# Interface anatomy of a nanobody against a SEL1-like repeat protein from *Acinetobacter*

## The starting design on the target

The target was a SEL1-like repeat protein from an unclassified *Acinetobacter*, possibly one domain of it. Repeats of this family fold into pairs of helices that stack side by side.

Target sequence: MNKKTILALCLSAVFLMACSSKEQREFKSALKIAQSGDATAQMKVGDLYLSGTGTEQNIEQSVHWYKAAADQGTTVAFAWLMTQAYQGNSHADQVIRKMQQDGNIFLAHWVLDLAKKNS

The binder was a nanobody, numbered sequentially along the chain.

Starting design: QVQLVESGGGLVQPGGSLRLSCAASGSISSFLVMGWYRQAPGEQRESVASMFFNGLTFYADSVKGRFTISRDNAKNTVALQMNSLKPEDTAVYYCHAAKESGREIDSYWGQGTQVTVSS

Computed backbone of the complex, before any changes:
């Protein structure tokens, strides 16, 4: 019973306040690193915007930061963008279409790499 | 288990045309991407053409303007129209499909169909 109270960390007002403050600090720290160009931090910030963790949920900002990582050749970010577009995220769909129109070389390389993955 | 079955391969003279077809056992709308790859003897398998769920297409430079990938959701098939065929297009052509599975992408392959371009 007490372990499930810990699993519901943000249900009590006290735990909600503590979780929110810690999450806000973690978001701001990740954002600073993402703004410096770190692709891993950019994807982390994208995840935090998508879930509304440490910040208000913002789907467009989530896509913006994942696009930034993809523009550096990050294959995981391309997979994320394509999956989001498949699931109905119009911002992700627009970004991928623009990348193709612009002849983005990392998008082309990602398409080639799909053939090398066997699950 | 996903099954992909190619048809339409054969022997054709240079300058000729062939149309490959790939039938899937599951709905093709469930795939993130479907496409065609080819492998000549002693060569690595290479991307020929791919079509994503949202209609975006990618073509190898060597086939641009000659090959066209298309999708027929009613027939549950993906096709490759190959025009102006050259001897260097001789290869085994494989249907490929990929679908999102959690945070990963799973690939599926057909058995291949031989295309031979020869006088």
């Amino acid at each position: 019973m007490n372990k499930k109270t810990i699993l519901a960390l943000c249900l009590s007002a006290v735990f909600l306040m503590a979780c929110s403050s810690k999450e806000q600090r973690e978001f701001k720290s990740a954002l600073k690193i993402a703004q410096s160009g770190d692709a891993t931090a950019q994807m982390k910030v994208g995840d935090l915007y998508l879930s509304g963790t440490g910040t208000e949920q913002n789907i467009e900002q989530s896509v913006h930061w994942y696009k930034a990582a993809a523009d550096q050749g990050t294959t995981v970010a391309f997979a994320w963008l394509m999956t989001q577009a498949y699931q109905g995220n119009s911002h992700a769909d627009q970004v991928i279409r623009k990348m193709q129109q612009d002849g983005n070389i990392f998008l082309a390389h990602w398409v080639l790499d799909l053939a090398k993955k066997n699950s | 288990q996903v099954q992909l079955v190619e048809s339409g391969g054969g022997l054709v003279q240079p300058g000729g045309s062939l149309r490959l077809s790939c039938a899937a056992s599951g709905s093709i709308s469930s795939f993130l991407v479907m496409g065609w790859y080819r492998q000549a003897p002693g060569e690595q398998r290479e991307s020929v053409a791919s079509m994503f769920f949202n209609g975006l297409t990618f073509y190898a430079d060597s086939v641009k303007g000659r090959f066209t990938i298309s999708r027929d959701n009613a027939k549950n098939t993906v096709a490759l129209q190959m025009n102006s065929l050259k001897p260097e297009d001789t290869a085994v052509y494989y249907c490929h499909a990929a679908k999102e599975s959690g945070r990963e992408i799973d690939s599926y392959w057909g058995q291949g169909t031989q295309v031979t371009v020869s006088s």

Structures and outcomes alike were computed here, not measured, so whether any of these designs really binds is unknown.

In the starting model, the nanobody lay across the target's C-terminal helices. CDR2 formed the centre: F52 lay against the target's M82, W110 and V111, F53 against A85 and Y86, L56 against I96, R97 and Q100, and F58 against Q100, L107 and V111. N54 hydrogen-bonded to D93 and, through its backbone, to R97. In CDR1, the backbones of S29 and S30 reached Y86, while L32 touched M82 and Y86. CDR3 added E100 beside T83 and I105 beside L114. Mutations were tried in turn, each on the running best, meaning the best-ranked design up to that point.

## The CDR1 tip and the CDR2 loop

For the F31E mutant, predicted affinity for the target fell relative to the running best, which was still the starting design. F31 sits in CDR1, where its aromatic ring made only slight contact with the target's Y86. E31 had no steady target contact at all. The likely reason is that a charge replaced a hydrophobic side chain without finding a partner. The starting design was kept.

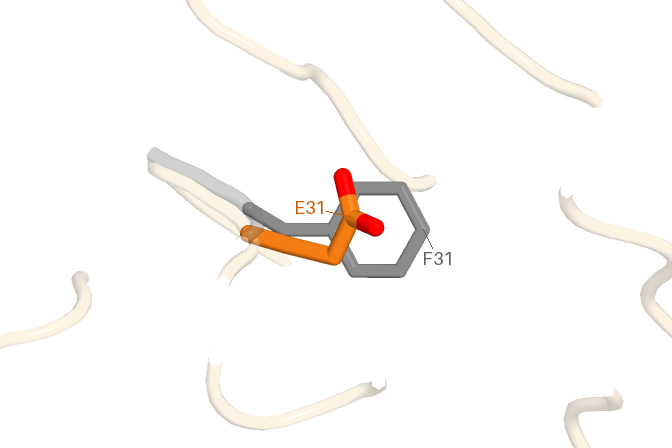
Close-up of F31E, with the old side chain in gray, the new one in orange and any target residues in blue; no target residue is close enough to be drawn. In every panel, a dashed line is a polar contact in that particular model; the description keeps to bonds found in a majority of the models.

The mutation L56E probably impairs binding, and by a large margin in the prediction. L56, in CDR2, had packed against the target's I96, R97 and Q100. The mutant gave no reliable model, so its new contacts cannot be read. An acid might have been hoped to pair with R97, but a charge is a poor substitute for leucine beside I96, which may explain the loss. L56 stayed.

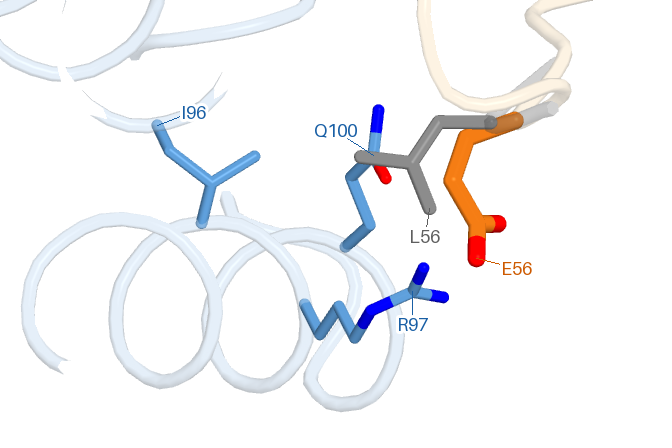
Close-up of L56E with the target's I96, R97 and Q100.

Mutant N54E was predicted to be strongly affinity-lowering. N54, also in CDR2, had hydrogen-bonded to the target's D93, and its backbone had bonded to R97. The mutant's placement was again too uncertain to interpret. Asparagine offers D93 a small, neutral amide, whereas glutamate would probably have set one negative charge near another. The mutation was not carried forward.

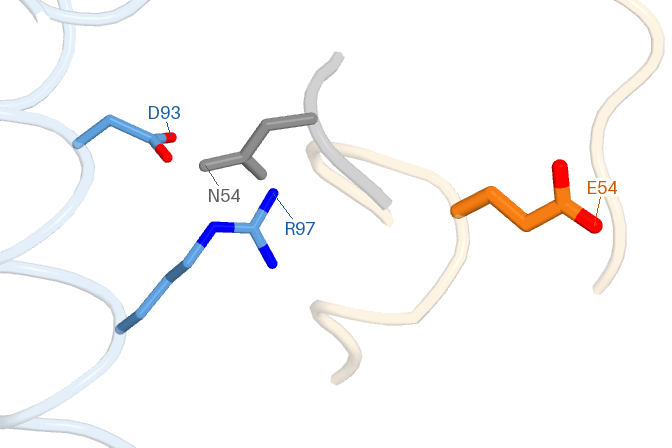
Close-up of N54E, laid onto the earlier design's pose, with the target's D93 and R97.

With F58R made, binding to the target was predicted to be severely compromised. F58 lies towards the end of CDR2, and its ring had packed on the target's Q100, L107 and V111. No trustworthy pose emerged for R58. Arginine is long and charged, and it probably could not replace an aromatic ring against L107 and V111. The starting design remained the running best.

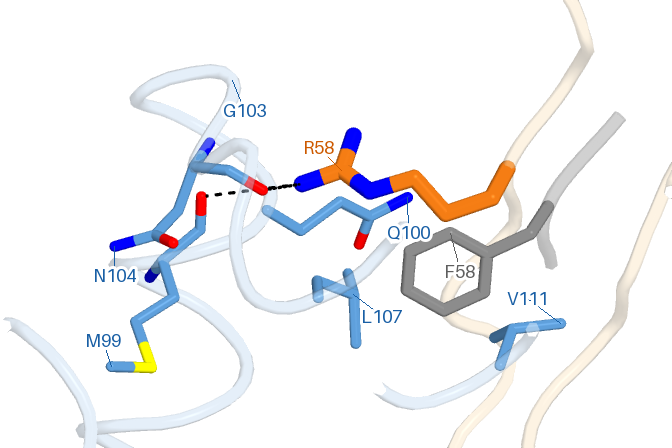
Close-up of F58R with the target's M99, Q100, G103, N104, L107 and V111.

## Where CDR2 and CDR3 meet the target's last helices

Introducing F52L together with H96T gave tighter predicted binding. At position 52 in CDR2, leucine kept the packing on the target's M82 and V111 but gave up W110. At position 96 in CDR3, histidine had only grazed L114, while threonine packed on A115. Elsewhere, V33 now packed on V111, and the side chain of Y37 hydrogen-bonded to the backbone of L112 and D113. Smaller side chains may have let the surfaces settle more closely, but the two mutations were never separated, so neither can claim the gain. This double mutant became the running best.

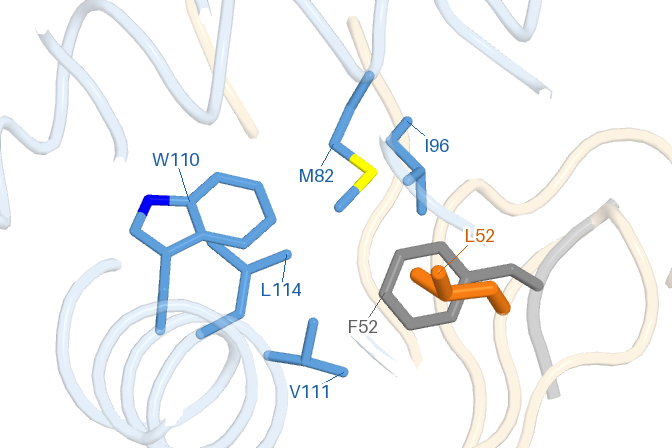
Close-up of F52L with the target's M82, I96, W110, V111 and L114.

For the F53M mutant, predicted affinity fell far below that of the running best. F53, in CDR2, had packed on the target's A85 and Y86; M53 kept Y86 but exchanged A85 for M82. The side chains of S107 and W109 gained hydrogen bonds to the target's backbone, while Y37 lost its bonds to the backbone of D113 and K116. Methionine is hydrophobic too, so the missing element was probably the aromatic ring. F53 was retained.

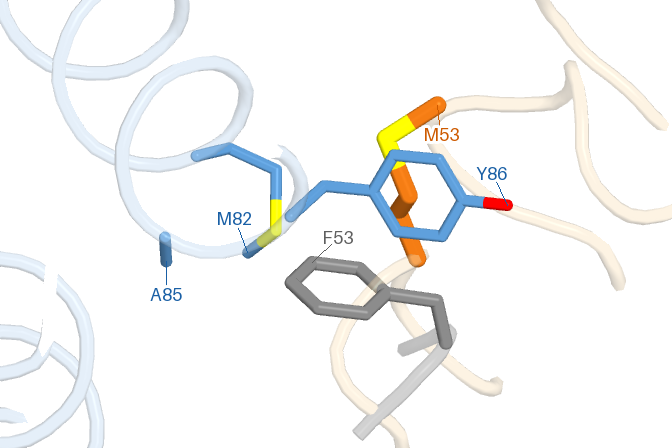
Close-up of F53M with the target's M82, A85 and Y86.

The pair L32G plus S50G probably makes no difference to binding, according to the prediction. L32 of CDR1 had packed on the target's M82, and G32 only brushed it. S50 of CDR2 had touched V111 and L112 lightly, and so did G50. Removing the leucine side chain might have been expected to cost something. F53 gained packing on M82, which may have compensated, but the contacts do not settle the matter. The running best was unchanged.

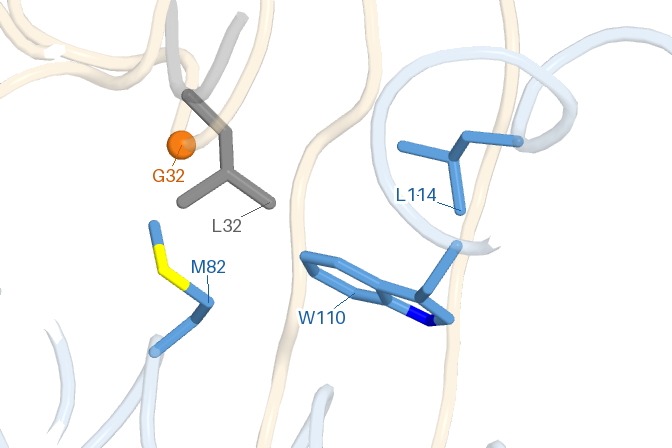
Close-up of L32G with the target's M82, W110 and L114.

## S30 in CDR1 and S107 in CDR3

The double mutant S30R plus S107E was predicted to be affinity-lowering. Residue 30 touched the target's Y86 only lightly, before and after. In CDR3, the side chain of S107 had hydrogen-bonded to the backbone of A115, N118 and S119; E107 lost these bonds yet still packed on A115 and N118. L32 also lost its packing on M82. Glutamate's greater bulk and charge may have suited this tight spot poorly, although the share of S30R is unknown. Neither mutation was kept.

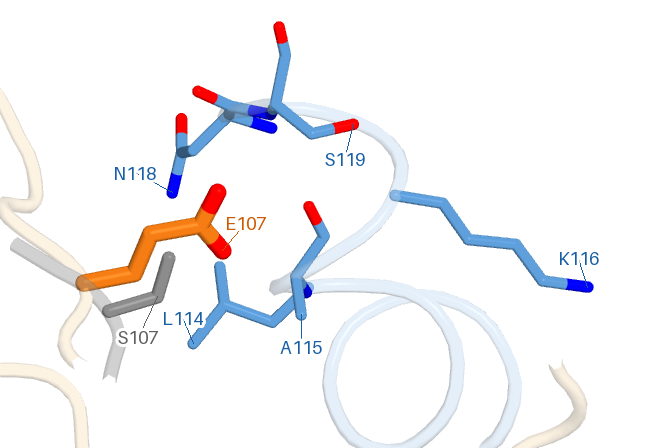
Close-up of S107E with the target's L114, A115, K116, N118 and S119.

With S30T and S107Q made together, binding was predicted to be compromised, though not drastically. T30 still made only light contact with the target's Y86. The side chain of Q107 bonded to the backbone of L114 and A115 and packed on A115 and K116, but its contacts with N118 were gone. Y37 also lost its bonds to the backbone of D113 and K116. Glutamine is neutral, so charge cannot be the explanation here; its length may be, with the effect of S30T again unresolved. The running best stood.

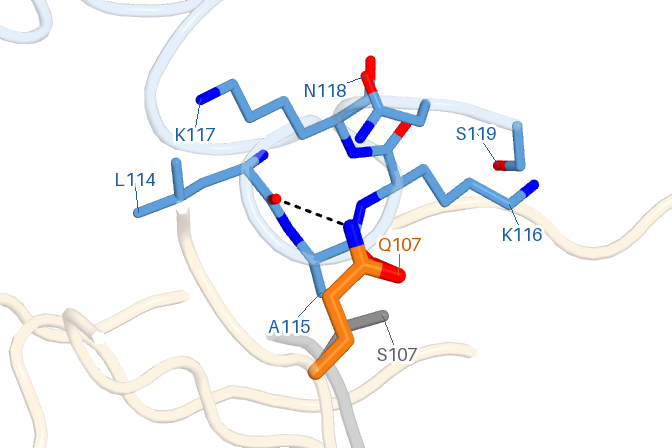
Close-up of S107Q with the target's L114, A115, K116, K117, N118 and S119.

## The aromatic and polar anchors of CDR2

Introducing F53L gave much looser predicted binding. As in the methionine mutant, the new side chain packed on the target's M82 and Y86 instead of A85 and Y86. The whole pose shifted, and Y37 lost its hydrogen bonds to the backbone of D113 and K116. Leucine is hydrophobic but has no ring, which again suggests that aromatic character mattered beside Y86. F53 was kept.

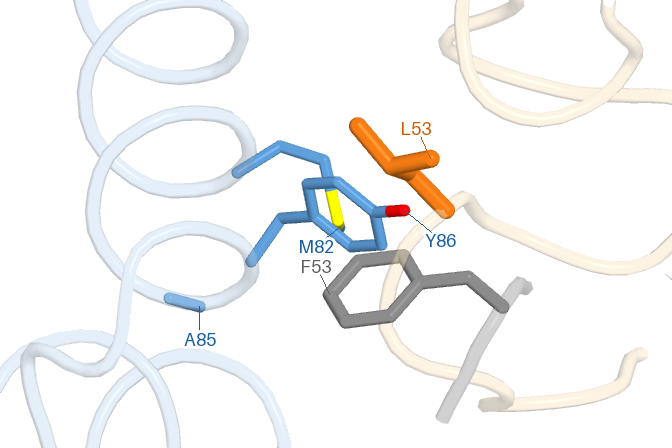
Close-up of F53L with the target's M82, A85 and Y86.

For the F58P mutant, predicted affinity fell far below the running best. In that design, F58 packed on the target's Q100, L107, A108, V111 and L112; P58 held only Q100. The pose moved, and although Y37 gained packing on V111 and L112, V33 lost its own on V111 and L114. Proline is probably too small to fill the space the ring had occupied. The mutation was dropped.

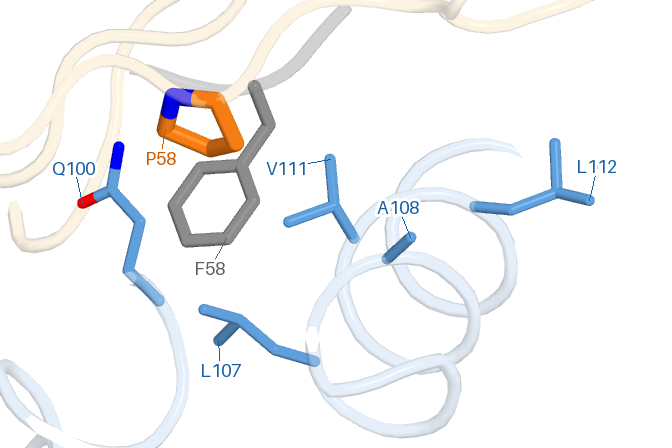
Close-up of F58P with the target's Q100, L107, A108, V111 and L112.

The combination N54R plus S107F probably impairs binding, and the predicted loss was large. N54 had bonded to the target's D93 and R97 and packed on R97; S107 had bonded to the backbone of A115, N118 and S119. The mutant could not be placed with confidence. Arginine might have attracted D93, but it would also have brought positive charge towards R97. Phenylalanine is much larger than serine, and the two effects cannot be told apart. The running best did not change.

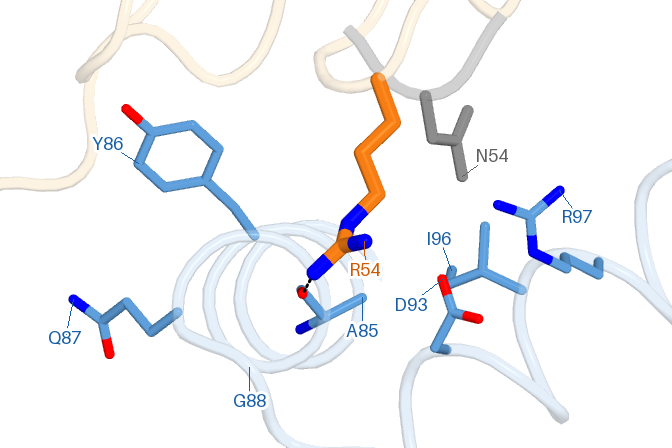
Close-up of N54R with the target's A85, Y86, Q87, G88, D93, I96 and R97.

Mutant F58L was predicted to be strongly affinity-lowering. L58 only skimmed the target's Q100 and V111, leaving L107, A108 and L112 without their former partner. New contacts formed elsewhere, including I105 on A79 and a hydrogen bond from S107 to N118, but they evidently did not offset the loss in the prediction. Leucine keeps the hydrophobicity and lacks the breadth of the ring, so size and aromaticity both seem to have counted. F58 remained.

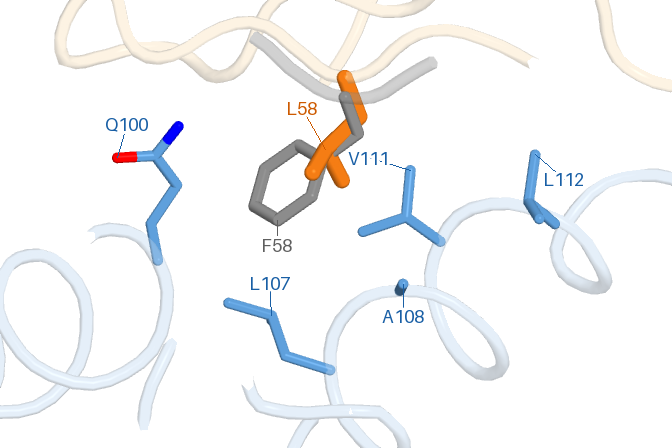
Close-up of F58L with the target's Q100, L107, A108, V111 and L112.

## Paired changes across the loops

With L32V and S107T made together, binding was predicted to be improved. In CDR1, V32 packed on the target's Y86, where L32 had packed on M82. In CDR3, T107 lost the side-chain bonds of S107 to the target's backbone but still packed on A115 and N118. The backbone of S29 gained a hydrogen bond to Y86, and F53 gained packing on M82. Threonine adds little bulk to serine, which may be why it was accommodated, but the gain belongs to the pair. The double mutant became the new running best.

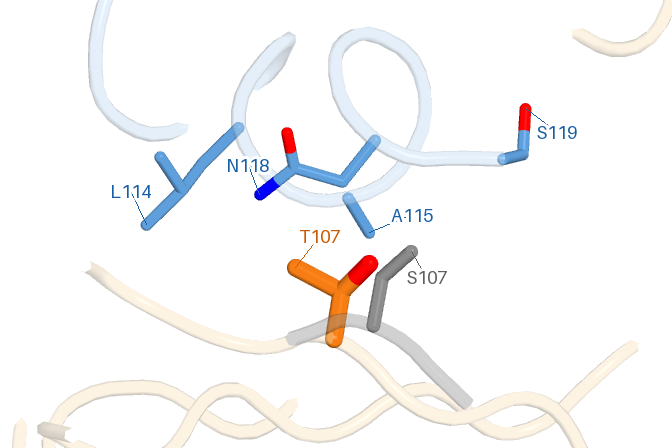
Close-up of S107T with the target's L114, A115, N118 and S119.

Introducing N54V plus Y59T gave much looser predicted binding. Valine cannot form the side-chain hydrogen bond that N54 made to the target's D93. Y59, further along CDR2, had touched only L112, and lightly. No dependable pose was obtained, so the contacts after mutation are unknown. The lost amide is the likelier cause, though Y59T was not tested alone. Both residues were left as they were.

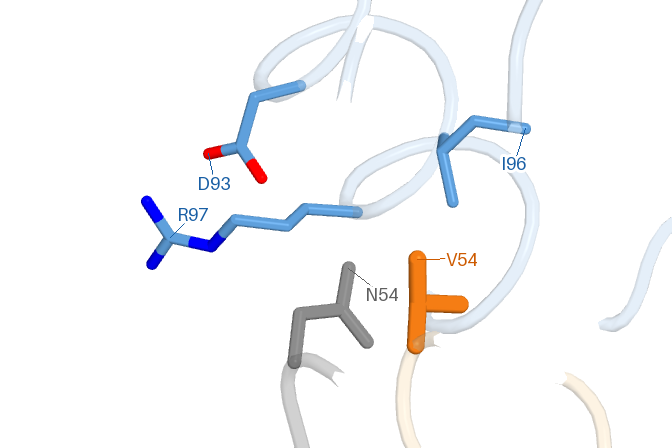
Close-up of N54V with the target's D93, I96 and R97.

## The CDR1 tip and the acidic stretch of CDR3

For the F31V mutant, predicted affinity rose relative to the running best. Residue 31 brushed the target's Y86 in both models, so its own contacts do not explain the gain. The differences lay in CDR3: E100 hydrogen-bonded to T83, the backbone of G102 did likewise, and R103 formed a salt bridge with D47. The backbone bond from S29 to Y86 was lost. The smaller valine may have given the neighbouring loops more room. The mutation was carried forward.

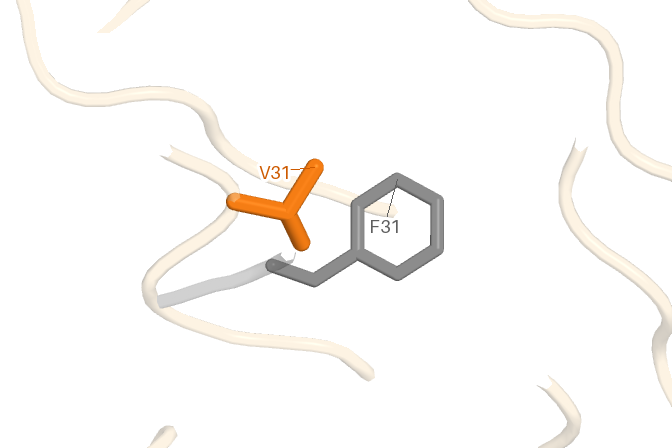
Close-up of F31V; no target residue is close enough to be drawn.

The mutation E100Q probably impairs binding. E100, in CDR3, had both hydrogen-bonded to and packed on the target's T83; Q100 kept only the packing. The backbone bond from G102 to T83 and the salt bridge from R103 to D47 also disappeared. Glutamine is nearly the same size as glutamate, so the loss of negative charge was probably what mattered. E100 was kept.

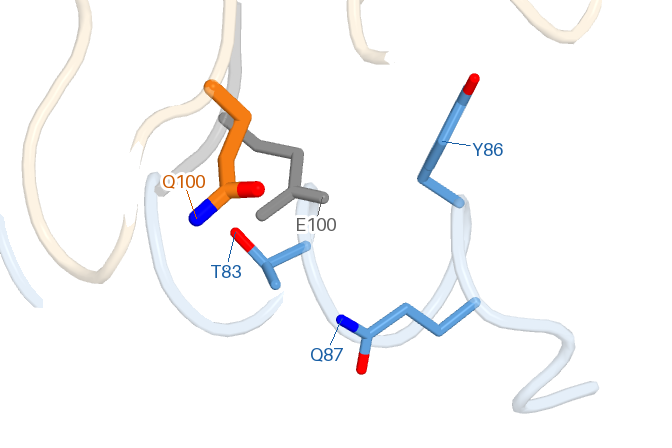
Close-up of E100Q with the target's T83, Y86 and Q87.

Mutant E104D was predicted to be affinity-preserving. Residue 104, in CDR3, made only slight contact with the target's A79 with either side chain. The mutation shortened the side chain and kept its charge, a small change at a position with little to lose. As it brought no gain, the running best stayed in place.

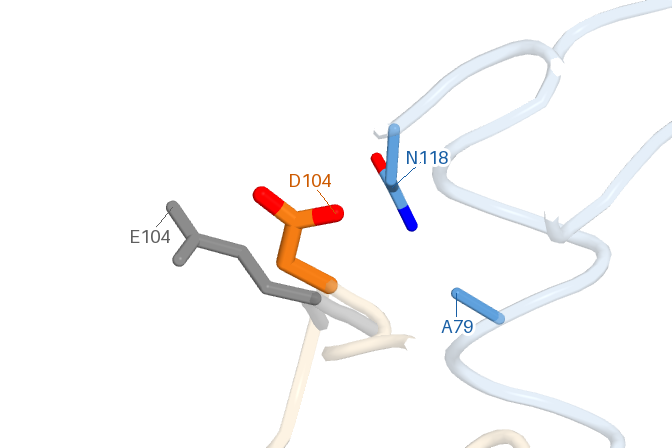
Close-up of E104D with the target's A79 and N118.

With V31E and E100Q made together, binding was predicted to be severely compromised. E31 still only grazed the target's Y86, while Q100 lost its bond to T83 and barely met T83 and Q87. R103 no longer packed on V76. Since E100Q alone had cost less, V31E probably added to the damage, in keeping with the poor showing of glutamate at this position in the starting design. Neither mutation was kept.

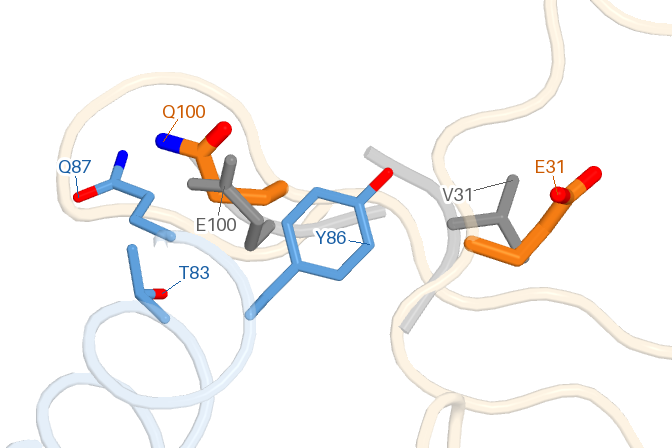
Close-up of V31E plus E100Q with the target's T83, Y86 and Q87.

## The best design

The best design overall was therefore the F31V mutant, which also carried L32V, F52L, H96T and S107T. It was predicted to bind far better than the starting design, and its interface was modelled with confidence.

Final design: QVQLVESGGGLVQPGGSLRLSCAASGSISSVVVMGWYRQAPGEQRESVASMLFNGLTFYADSVKGRFTISRDNAKNTVALQMNSLKPEDTAVYYCTAAKESGREIDTYWGQGTQVTVSS

CDR2 still held the centre, with F53 on the target's M82, A85 and Y86, and F58 on Q100, L107, A108, V111 and L112. On one side, E100 and R103 engaged T83 and D47. On the other, the framework residue Y37 hydrogen-bonded through its side chain to the backbone between L112 and K116.

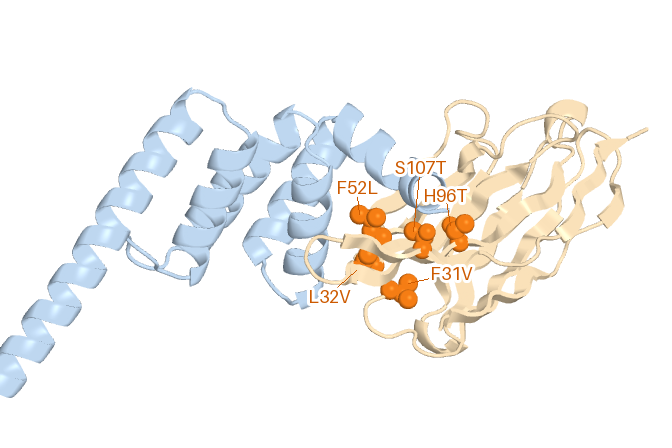
The whole final complex, with the target in pale blue, the binder in pale orange and the side chains that differ from the start as orange spheres.

## What this target wants from a binder

The predictions favor a CDR2 that presents aromatic rings to the target's helices. Position 53 should stay phenylalanine beside A85 and Y86, since methionine and leucine both fell far short. Position 58 should also stay phenylalanine, over Q100, L107 and V111; arginine, proline and leucine all failed badly there. Position 56 calls for a hydrophobic side chain near I96, not an acid. Position 54 appears to need asparagine for D93 and R97, although only glutamate was tested there alone.

Around this core, smaller side chains often fared well. Valine was favored at position 31, where glutamate did poorly. Leucine at 52 with threonine at 96, and valine at 32 with threonine at 107, were favored as pairs, so their separate merits remain open. Larger residues at 107 are best avoided, with the caution that each was tested alongside another mutation. In CDR3, the predictions favor keeping the acid at position 100 for T83, while position 104 accepted either acid. R103 opposite D47 and Y37 along the L112 to K116 backbone look valuable in the model, but neither was mutated, so their importance is still an inference.